Designing a minibinder against FAM136A

The target is protein FAM136A from Laurasiatheria: MAELQQLRVQEAVDSMVKSIERENIRKMQGLMFRCSAGCCEDSQATMQQVHQCIERCHAPLAQAQALVTSELEKFQDRLARCTMHCNDKAKDSIDAGRKELQVKQQLESCVTKCVDDHMNLIPTMTRKMKESLASIQK

The starting binder is: MRPASEMSLDEMLDDVARFQGALERAPRAVLRFRRFVREHGPGSPSHIPAFARMLREFREPFR

Modelled complex:
Amino acid sequence: MAELQQLRVQEAVDSMVKSIERENIRKMQGLMFRCSAGCCEDSQATMQQVHQCIERCHAPLAQAQALVTSELEKFQDRLARCTMHCNDKAKDSIDAGRKELQVKQQLESCVTKCVDDHMNLIPTMTRKMKESLASIQK
Amino acid sequence: MRPASEMSLDEMLDDVARFQGALERAPRAVLRFRRFVREHGPGSPSHIPAFARMLREFREPFR
């Protein structure tokens, strides 16, 4: 039952992650390396100044990584809590004396709705994430 | 993959719990990445492969 839902989620998350890596993270990594190389070209800088310059070049990439990490964490956590609630509701229905067939139908429907709702959010989540990443790149 | 009509209620509850467990592996990968960043400081190119490793955990939560 849940194996099909797991595959649906895995495929959607995989597609989203690949898109963000290719279109946003890769570009920002390139910018970071070019900026860092420029730091090394200043013949008047001390090595301490060069290292501090390189650290500043990494800040946009670090911000992007933190943003993507946070958004993915929130998505997975929300979905996990949604499915946990489905199990809790099923246990409550058992305690209330509902028949096994009714509880099975309730549980399957609840988990399917959790996955459907969260997968429907992925396009908006991806778009907003890319917009935020682009603003870091100014 | 078994349809719900062929599963007992206990089997279905266990199946959902396994799904929840798979989803929890990704948050642990996040904690490892954030720890890596704290330990290595800002401006390390090592963050690139560490971040990629963390993302791989999100892409492969079920294996």
């Amino acid at each position: 039952m849940a194996e099909l839902q797991q595959l649906r989620v895995q495929e959607a998350v995989d597609s989203m992650v690949k898109s963000i890596e290719r279109e946003n993270i890769r570009k920002m990594q390139g910018l970071m390396f070019r900026c860092s190389a420029g730091c090394c070209e200043d013949s008047q800088a001390t090595m301490q100044q060069v290292h501090q310059c390189i650290e500043r070049c990494h800040a946009p990439l670090a911000q992007a990584q933190a943003l993507v990490t946070s958004e993915l964490e929130k998505f997975q956590d929300r979905l996990a809590r949604c499915t946990m609630h489905c199990n809790d509701k099923a246990k409550d229905s058992i305690d209330a004396g509902r028949k096994e067939l009714q509880v099975k139908q309730q549980l399957e429907s609840c988990v399917t709705k959790c996955v459907d709702d969260h997968m429907n959010l992925i396009p908006t989540m991806t778009r907003k994430m890319k917009e935020s990443l682009a603003s870091i790149q100014k | 993959m078994r349809p719900a009509s062929e599963m007992s209620l206990d089997e279905m509850l266990d199946d959902v719990a396994r799904f929840q467990g798979a989803l929890e592996r990704a948050p642990r990968a996040v904690l490892r990445f954030r720890r890596f960043v704290r330990e290595h400081g800002p401006g390390s190119p090592s963050h690139i492969p560490a971040f990629a490793r963390m993302l791989r955990e999100f892409r492969e939560p079920f294996r």

Every structure and binding outcome here is a computed prediction, not a measurement.

1. H to N at position 47 renders the binder more potent in predicted binding. Both side chains, in the binder's second helix, only graze target Q65, and binder I48 loses its contact with target Q29, so the contacts do not explain the gain. This mutant becomes the parent sequence, the best design so far, on which the next is built.

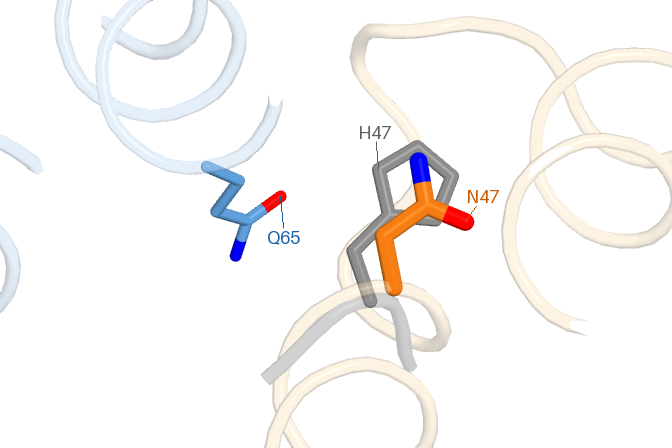
H to N at position 47 beside target Q65, with the old side chain gray, the new one orange and target residues blue. Each close-up shows one of several predicted models, with close polar atoms joined by dashes; the description keeps to bonds found in a majority of the models.

2. Owing to R to F at position 59 and R to L at position 63, the modelled complex weakens. In the second helix, F59 lies against target V13, D14 and V17 but cannot make arginine's salt bridges to D14 and E21. The binder's terminal L63 only brushes target Q10. Lost charge pairing is a plausible cause, though neither mutation is tested alone. Both are dropped.

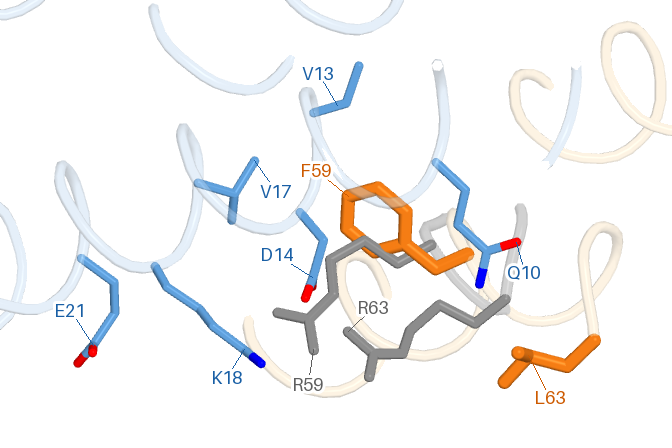
R to F at position 59 and R to L at position 63, with target Q10, V13, D14, V17, K18 and E21.

3. If S to W at position 5 and S to L at position 44 were made, binding would be expected to suffer severely. These loop serines lightly touch target K104 and H58, respectively. The mutant cannot be placed reliably on the target, so its contacts offer no explanation; perhaps one or both loops cannot accommodate a bulky hydrophobic residue. The parent sequence stands.

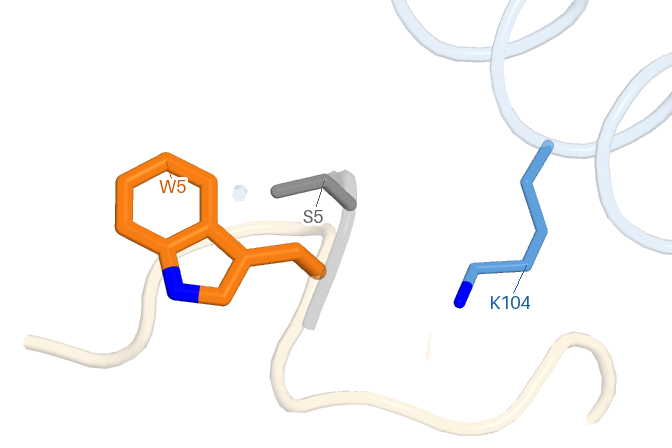
S to W at position 5, with target K104.

4. The thing to know about M to V at position 1 with F to H at position 36 is that the pair strengthens the predicted interaction. Binder V1 touches target E3, where methionine also reaches L4. Position 36, in the first helix, has no lasting target contact with either side chain, so the direct contacts leave the gain unexplained. Both mutations are carried forward.

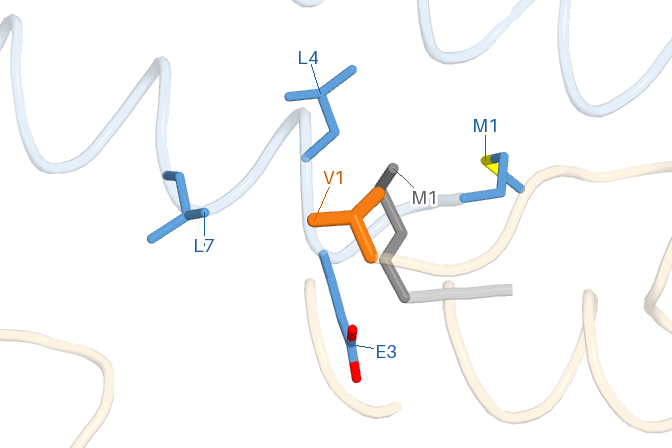
M to V at position 1, with target M1, E3, L4 and L7.

5. With P to G at position 27, computed affinity improves over the parent sequence. Either residue only skims target Q76, but contacts shift elsewhere: binder Q20 gains a hydrogen bond to target N87 and binder M54 reaches target L72, while some other packing is lost. Proline lacks the backbone NH that helical hydrogen bonding uses, so removing it may let the first helix settle better. G27 is kept.

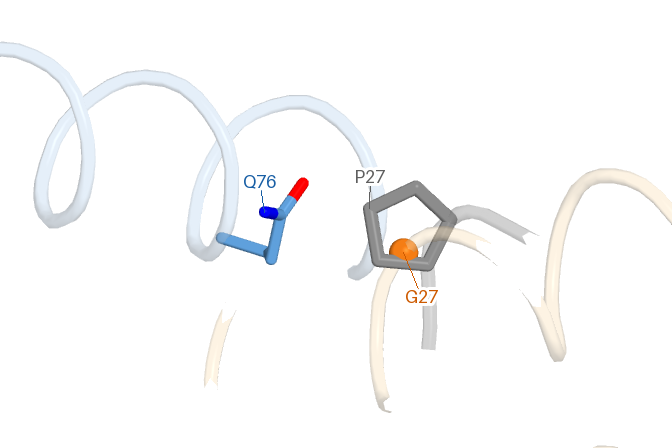
P to G at position 27, with target Q76.

6. L to D at position 9 and A to H at position 22 render the binder less potent in predicted binding. In the first helix, L9 nestles among target I94, E100, V103 and K104, whereas D9 keeps only E100, a like charge. Binder H22 leans on target Q6, which alanine hardly reaches. Lost hydrophobic packing and repulsion are likely causes, though the mutations are not separated. Neither is kept.

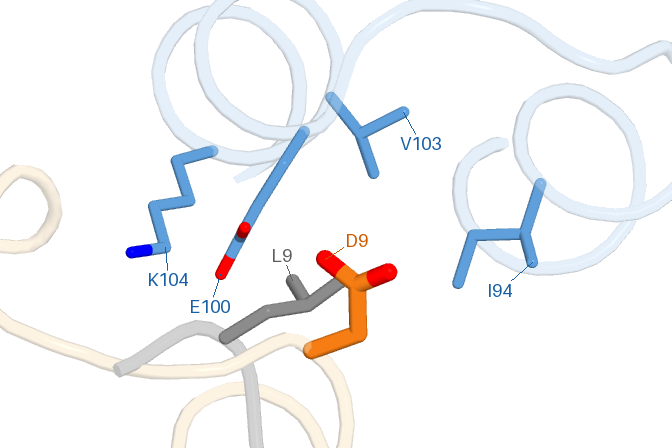
L to D at position 9, with target I94, E100, V103 and K104.

7. With Q to I at position 20 and I to V at position 48, the modelled complex stays about as stable as before. Binder position 20 trades hydrogen bonds to target T83 and N87 for packing against T83, M84 and N87, which may compensate. In the second helix, the shorter V48 keeps target F33 but loses L61. The parent sequence is unchanged.

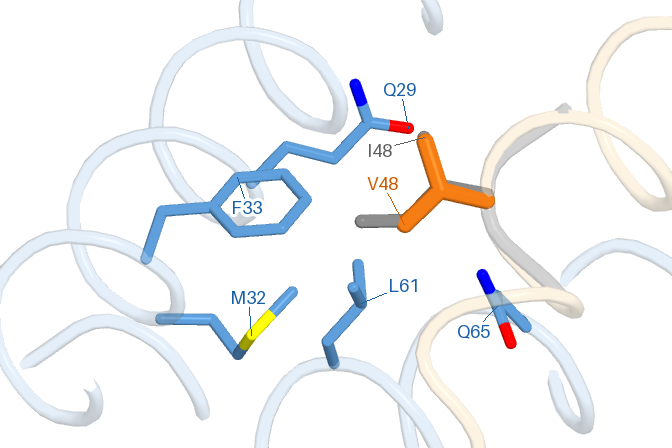
I to V at position 48, with target Q29, M32, F33, L61 and Q65.

8. If Q to S at position 20 and G to N at position 27 were made, predicted binding would be compromised. Binder S20 still hydrogen-bonds to target T83 but loses the packing there and the bond to N87. Binder N27 meets target E73. Serine may be too small to cover the surface that glutamine or isoleucine does, although N27 could also contribute. Both are discarded.

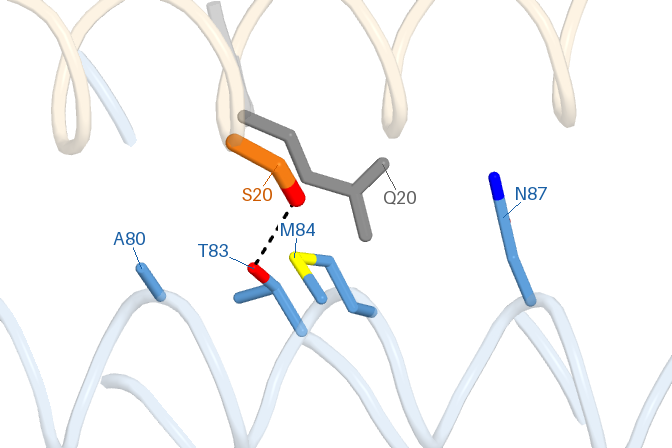
Q to S at position 20, with target A80, T83, M84 and N87.

9. The point about R to Q at position 34 is that it leaves the predicted interaction essentially alone. A salt bridge from the first helix to target E73 gives way to a hydrogen bond to E73 and packing against T69, suggesting that a neutral polar partner suffices. The parent sequence keeps R34.

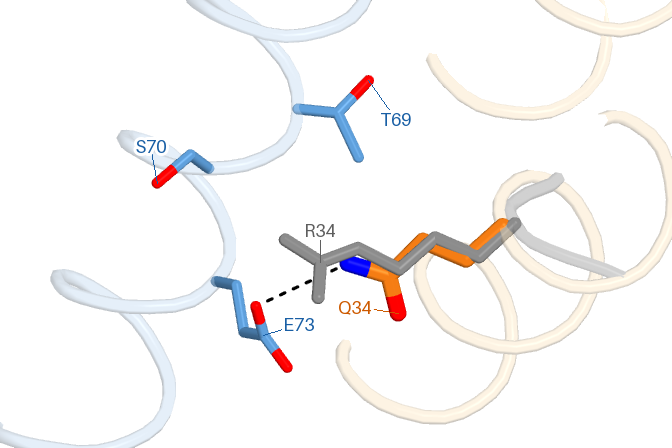
R to Q at position 34, with target T69, S70 and E73.

10. With A to S at position 4 and G to D at position 43, affinity in silico is on par with the parent sequence. These loop positions keep their backbone hydrogen bonds to target K104 and H58, respectively. Serine hydrogen-bonds to target E108 in place of alanine's packing, and aspartate adds contact with H58. Neither is adopted.

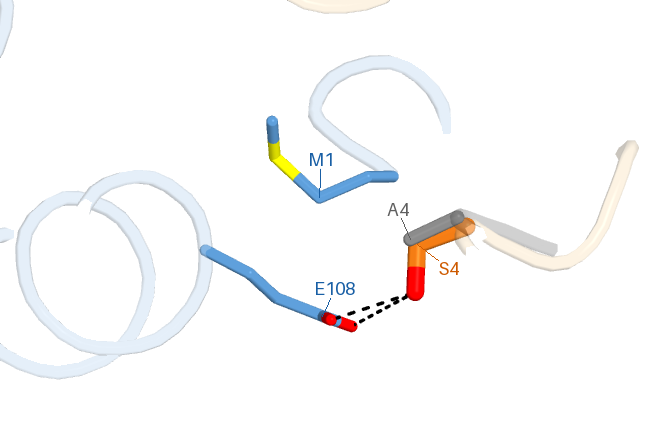
A to S at position 4, with target M1 and E108.

11. E to H at position 24 renders the binder neither more nor less potent in the prediction. This first-helix residue makes only glancing contact with target Q76 either way, which may be why its charge matters little. Binder E24 stays.

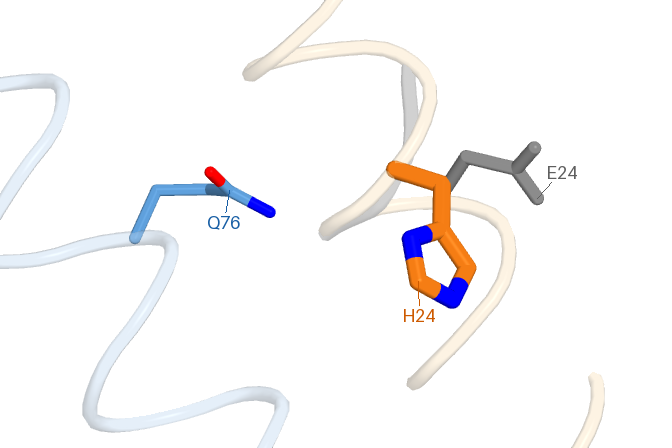
E to H at position 24, with target Q76.

12. Owing to L to Y at position 23 and R to Y at position 59, the modelled complex weakens. In the first helix, Y23 retains leucine's contacts with target L79 and A80, but nearby binder Q20 loses hydrogen bonds to target N87 and the T83 backbone. Binder Y59 still touches target D14 and V17, without the salt bridge. This echoes mutant 2, although crowding at position 23 may also matter. Both are dropped.

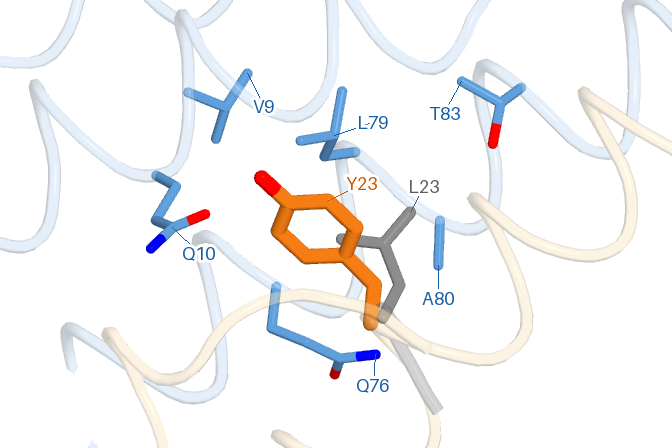
L to Y at position 23, with target V9, Q10, Q76, L79, A80 and T83.

13. If G to R at position 27 and G to D at position 43 were made, binding would be expected to stay much the same. Binder R27 rests against target Q76, which glycine hardly reaches, while binder D43 adds contact with target H58 but approaches the like-charged E55. Tolerance of arginine suggests that mutant 5 benefits more from losing proline than from gaining glycine. The parent sequence stands.

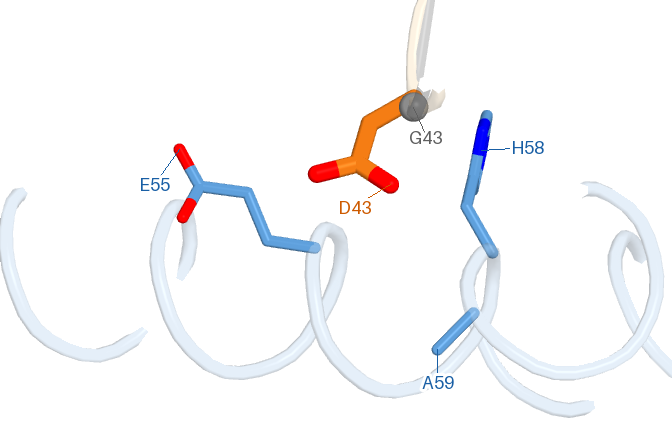
G to D at position 43, with target E55, H58 and A59.

14. The thing to know about I to V at position 48 with F to L at position 62 is that predicted binding hardly changes. Binder V48 again loses target L61, this time touching Q29 as well as F33. At the end of the second helix, F62 spans target Q6, V9 and Q10, whereas L62 contacts Q10 and makes a backbone hydrogen bond to Q6. Smaller hydrophobic residues appear adequate, but neither is kept.

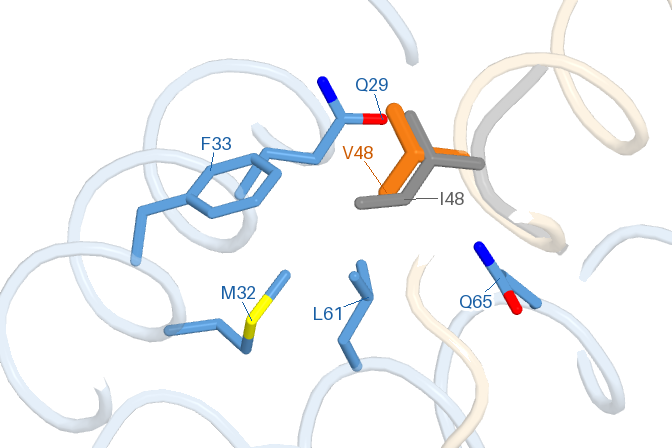
I to V at position 48, with target Q29, M32, F33, L61 and Q65.

15. With F to Y at position 58, computed affinity is level with the parent sequence. Either ring, on the second helix, sits against target V13, L72 and Q76. Tyrosine adds a hydrogen bond to the L72 backbone, but binder Q20 and L23 lose hydrogen bonds, possibly offsetting it. Binder F58 remains.

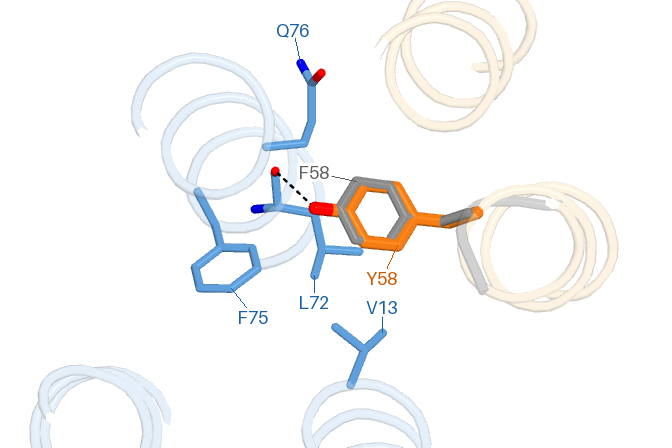
F to Y at position 58, with target V13, L72, F75 and Q76.

16. P to L at position 42 renders the binder no more or less potent in predicted binding. This loop residue exchanges a faint contact with target A62 for a backbone hydrogen bond to target H58. An added hydrogen bond need not improve a design, and P42 is retained.

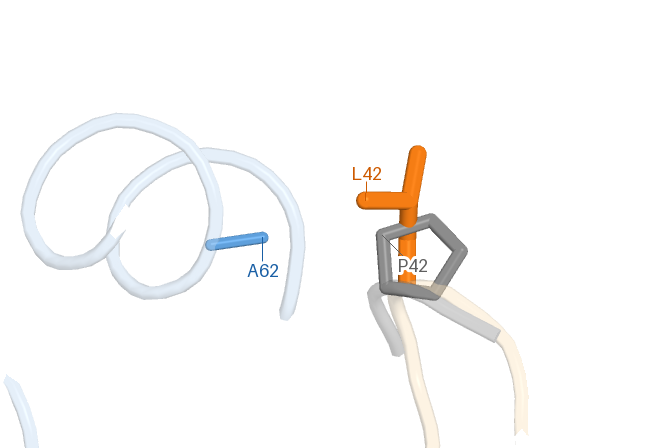
P to L at position 42, with target A62.

17. After V to M at position 1, the modelled complex holds about as well as before. The restored methionine touches target L7 as well as E3 and L4, which valine contacts in the current parent sequence. This reversal suggests that the gain in mutant 4 owes more to H36, although the background now also includes G27. Binder V1 stays.

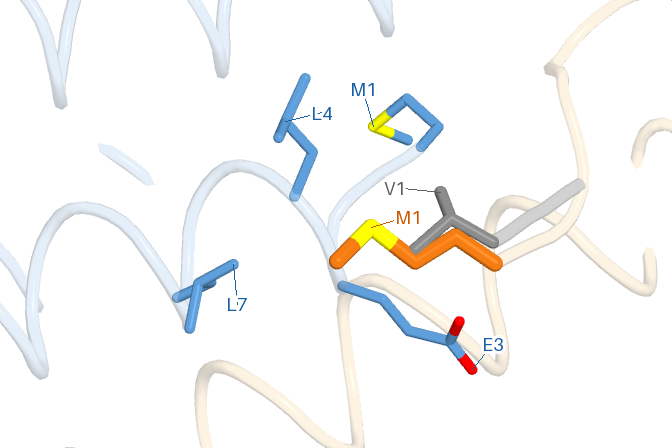
V to M at position 1, with target M1, E3, L4 and L7.

18. If D to N at position 15 were made, predicted binding would be largely untouched. From the first helix, aspartate hydrogen-bonds to the backbone of target M1 and A2, while asparagine bonds to that of A2 and E3. The negative charge seems dispensable, and the parent sequence is unchanged.

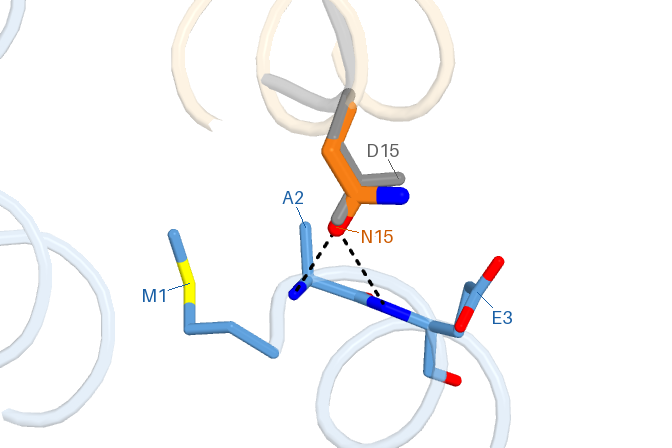
D to N at position 15, with target M1, A2 and E3.

19. The point about D to L at position 15 is that it leaves predicted binding about where it is. Leucine gives up the hydrogen bonds to the backbone of target M1 and A2 and lies against target E3. Either the new packing compensates or those bonds contribute little. Binder D15 is retained.

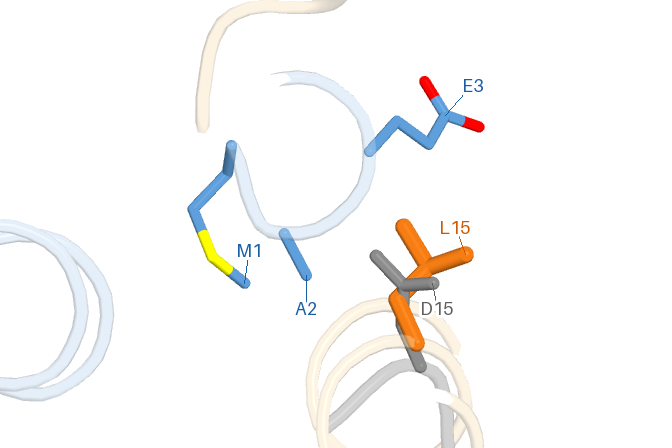
D to L at position 15, with target M1, A2 and E3.

The best design overall is mutant 5, which is predicted to bind far better than the start and has a confidently modelled interface. It carries M to V at position 1, P to G at position 27, F to H at position 36 and H to N at position 47.

Its sequence is: VRPASEMSLDEMLDDVARFQGALERAGRAVLRFRRHVREHGPGSPSNIPAFARMLREFREPFR

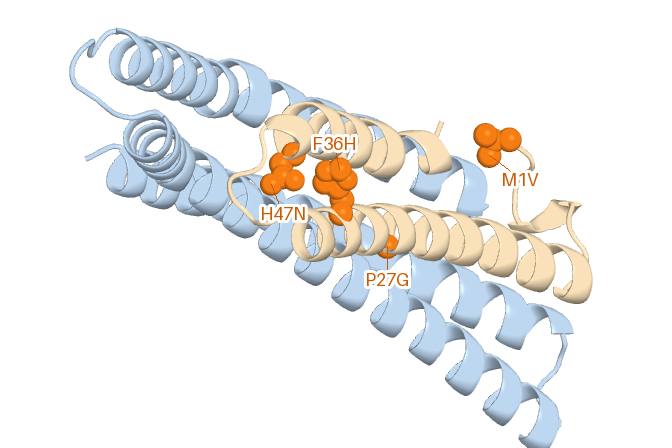
The whole final complex, with the target pale blue, the binder pale orange and side chains that differ from the start as orange spheres.

Against this target, the predictions favor two helices presenting a broad hydrophobic face. On the first, binder L9, M12, L13 and V16 cover the target surface around V103, L107 and V111, while binder F19 and L23 meet target T83, V115, L79 and A80. On the second, binder I48, F51, M54, L55, F58 and F62 run from target F33 past V68, L72 and V13 to V9. Many of these positions are never varied, so their role rests on the modelled structure alone. Valine at 48, tyrosine at 58 and leucine at 62 are tolerated.

Among the binder's polar positions, the predictions favor arginine at 59, facing target D14, and a side chain at 20 large enough to reach target T83 and N87, although both lessons come from paired mutations. They also favor asparagine at 47 and probably histidine at 36, for reasons the contacts do not reveal. Positions 1, 15, 24, 34 and 42 accept the alternatives tried.

The predictions disfavor proline at binder position 27. With less certainty about which mutation of each pair is responsible, they also argue against an acidic residue at 9 beside target E100, serine at 20, an aromatic residue at 59 and, most strongly, bulky hydrophobic residues replacing both loop serines at 5 and 44.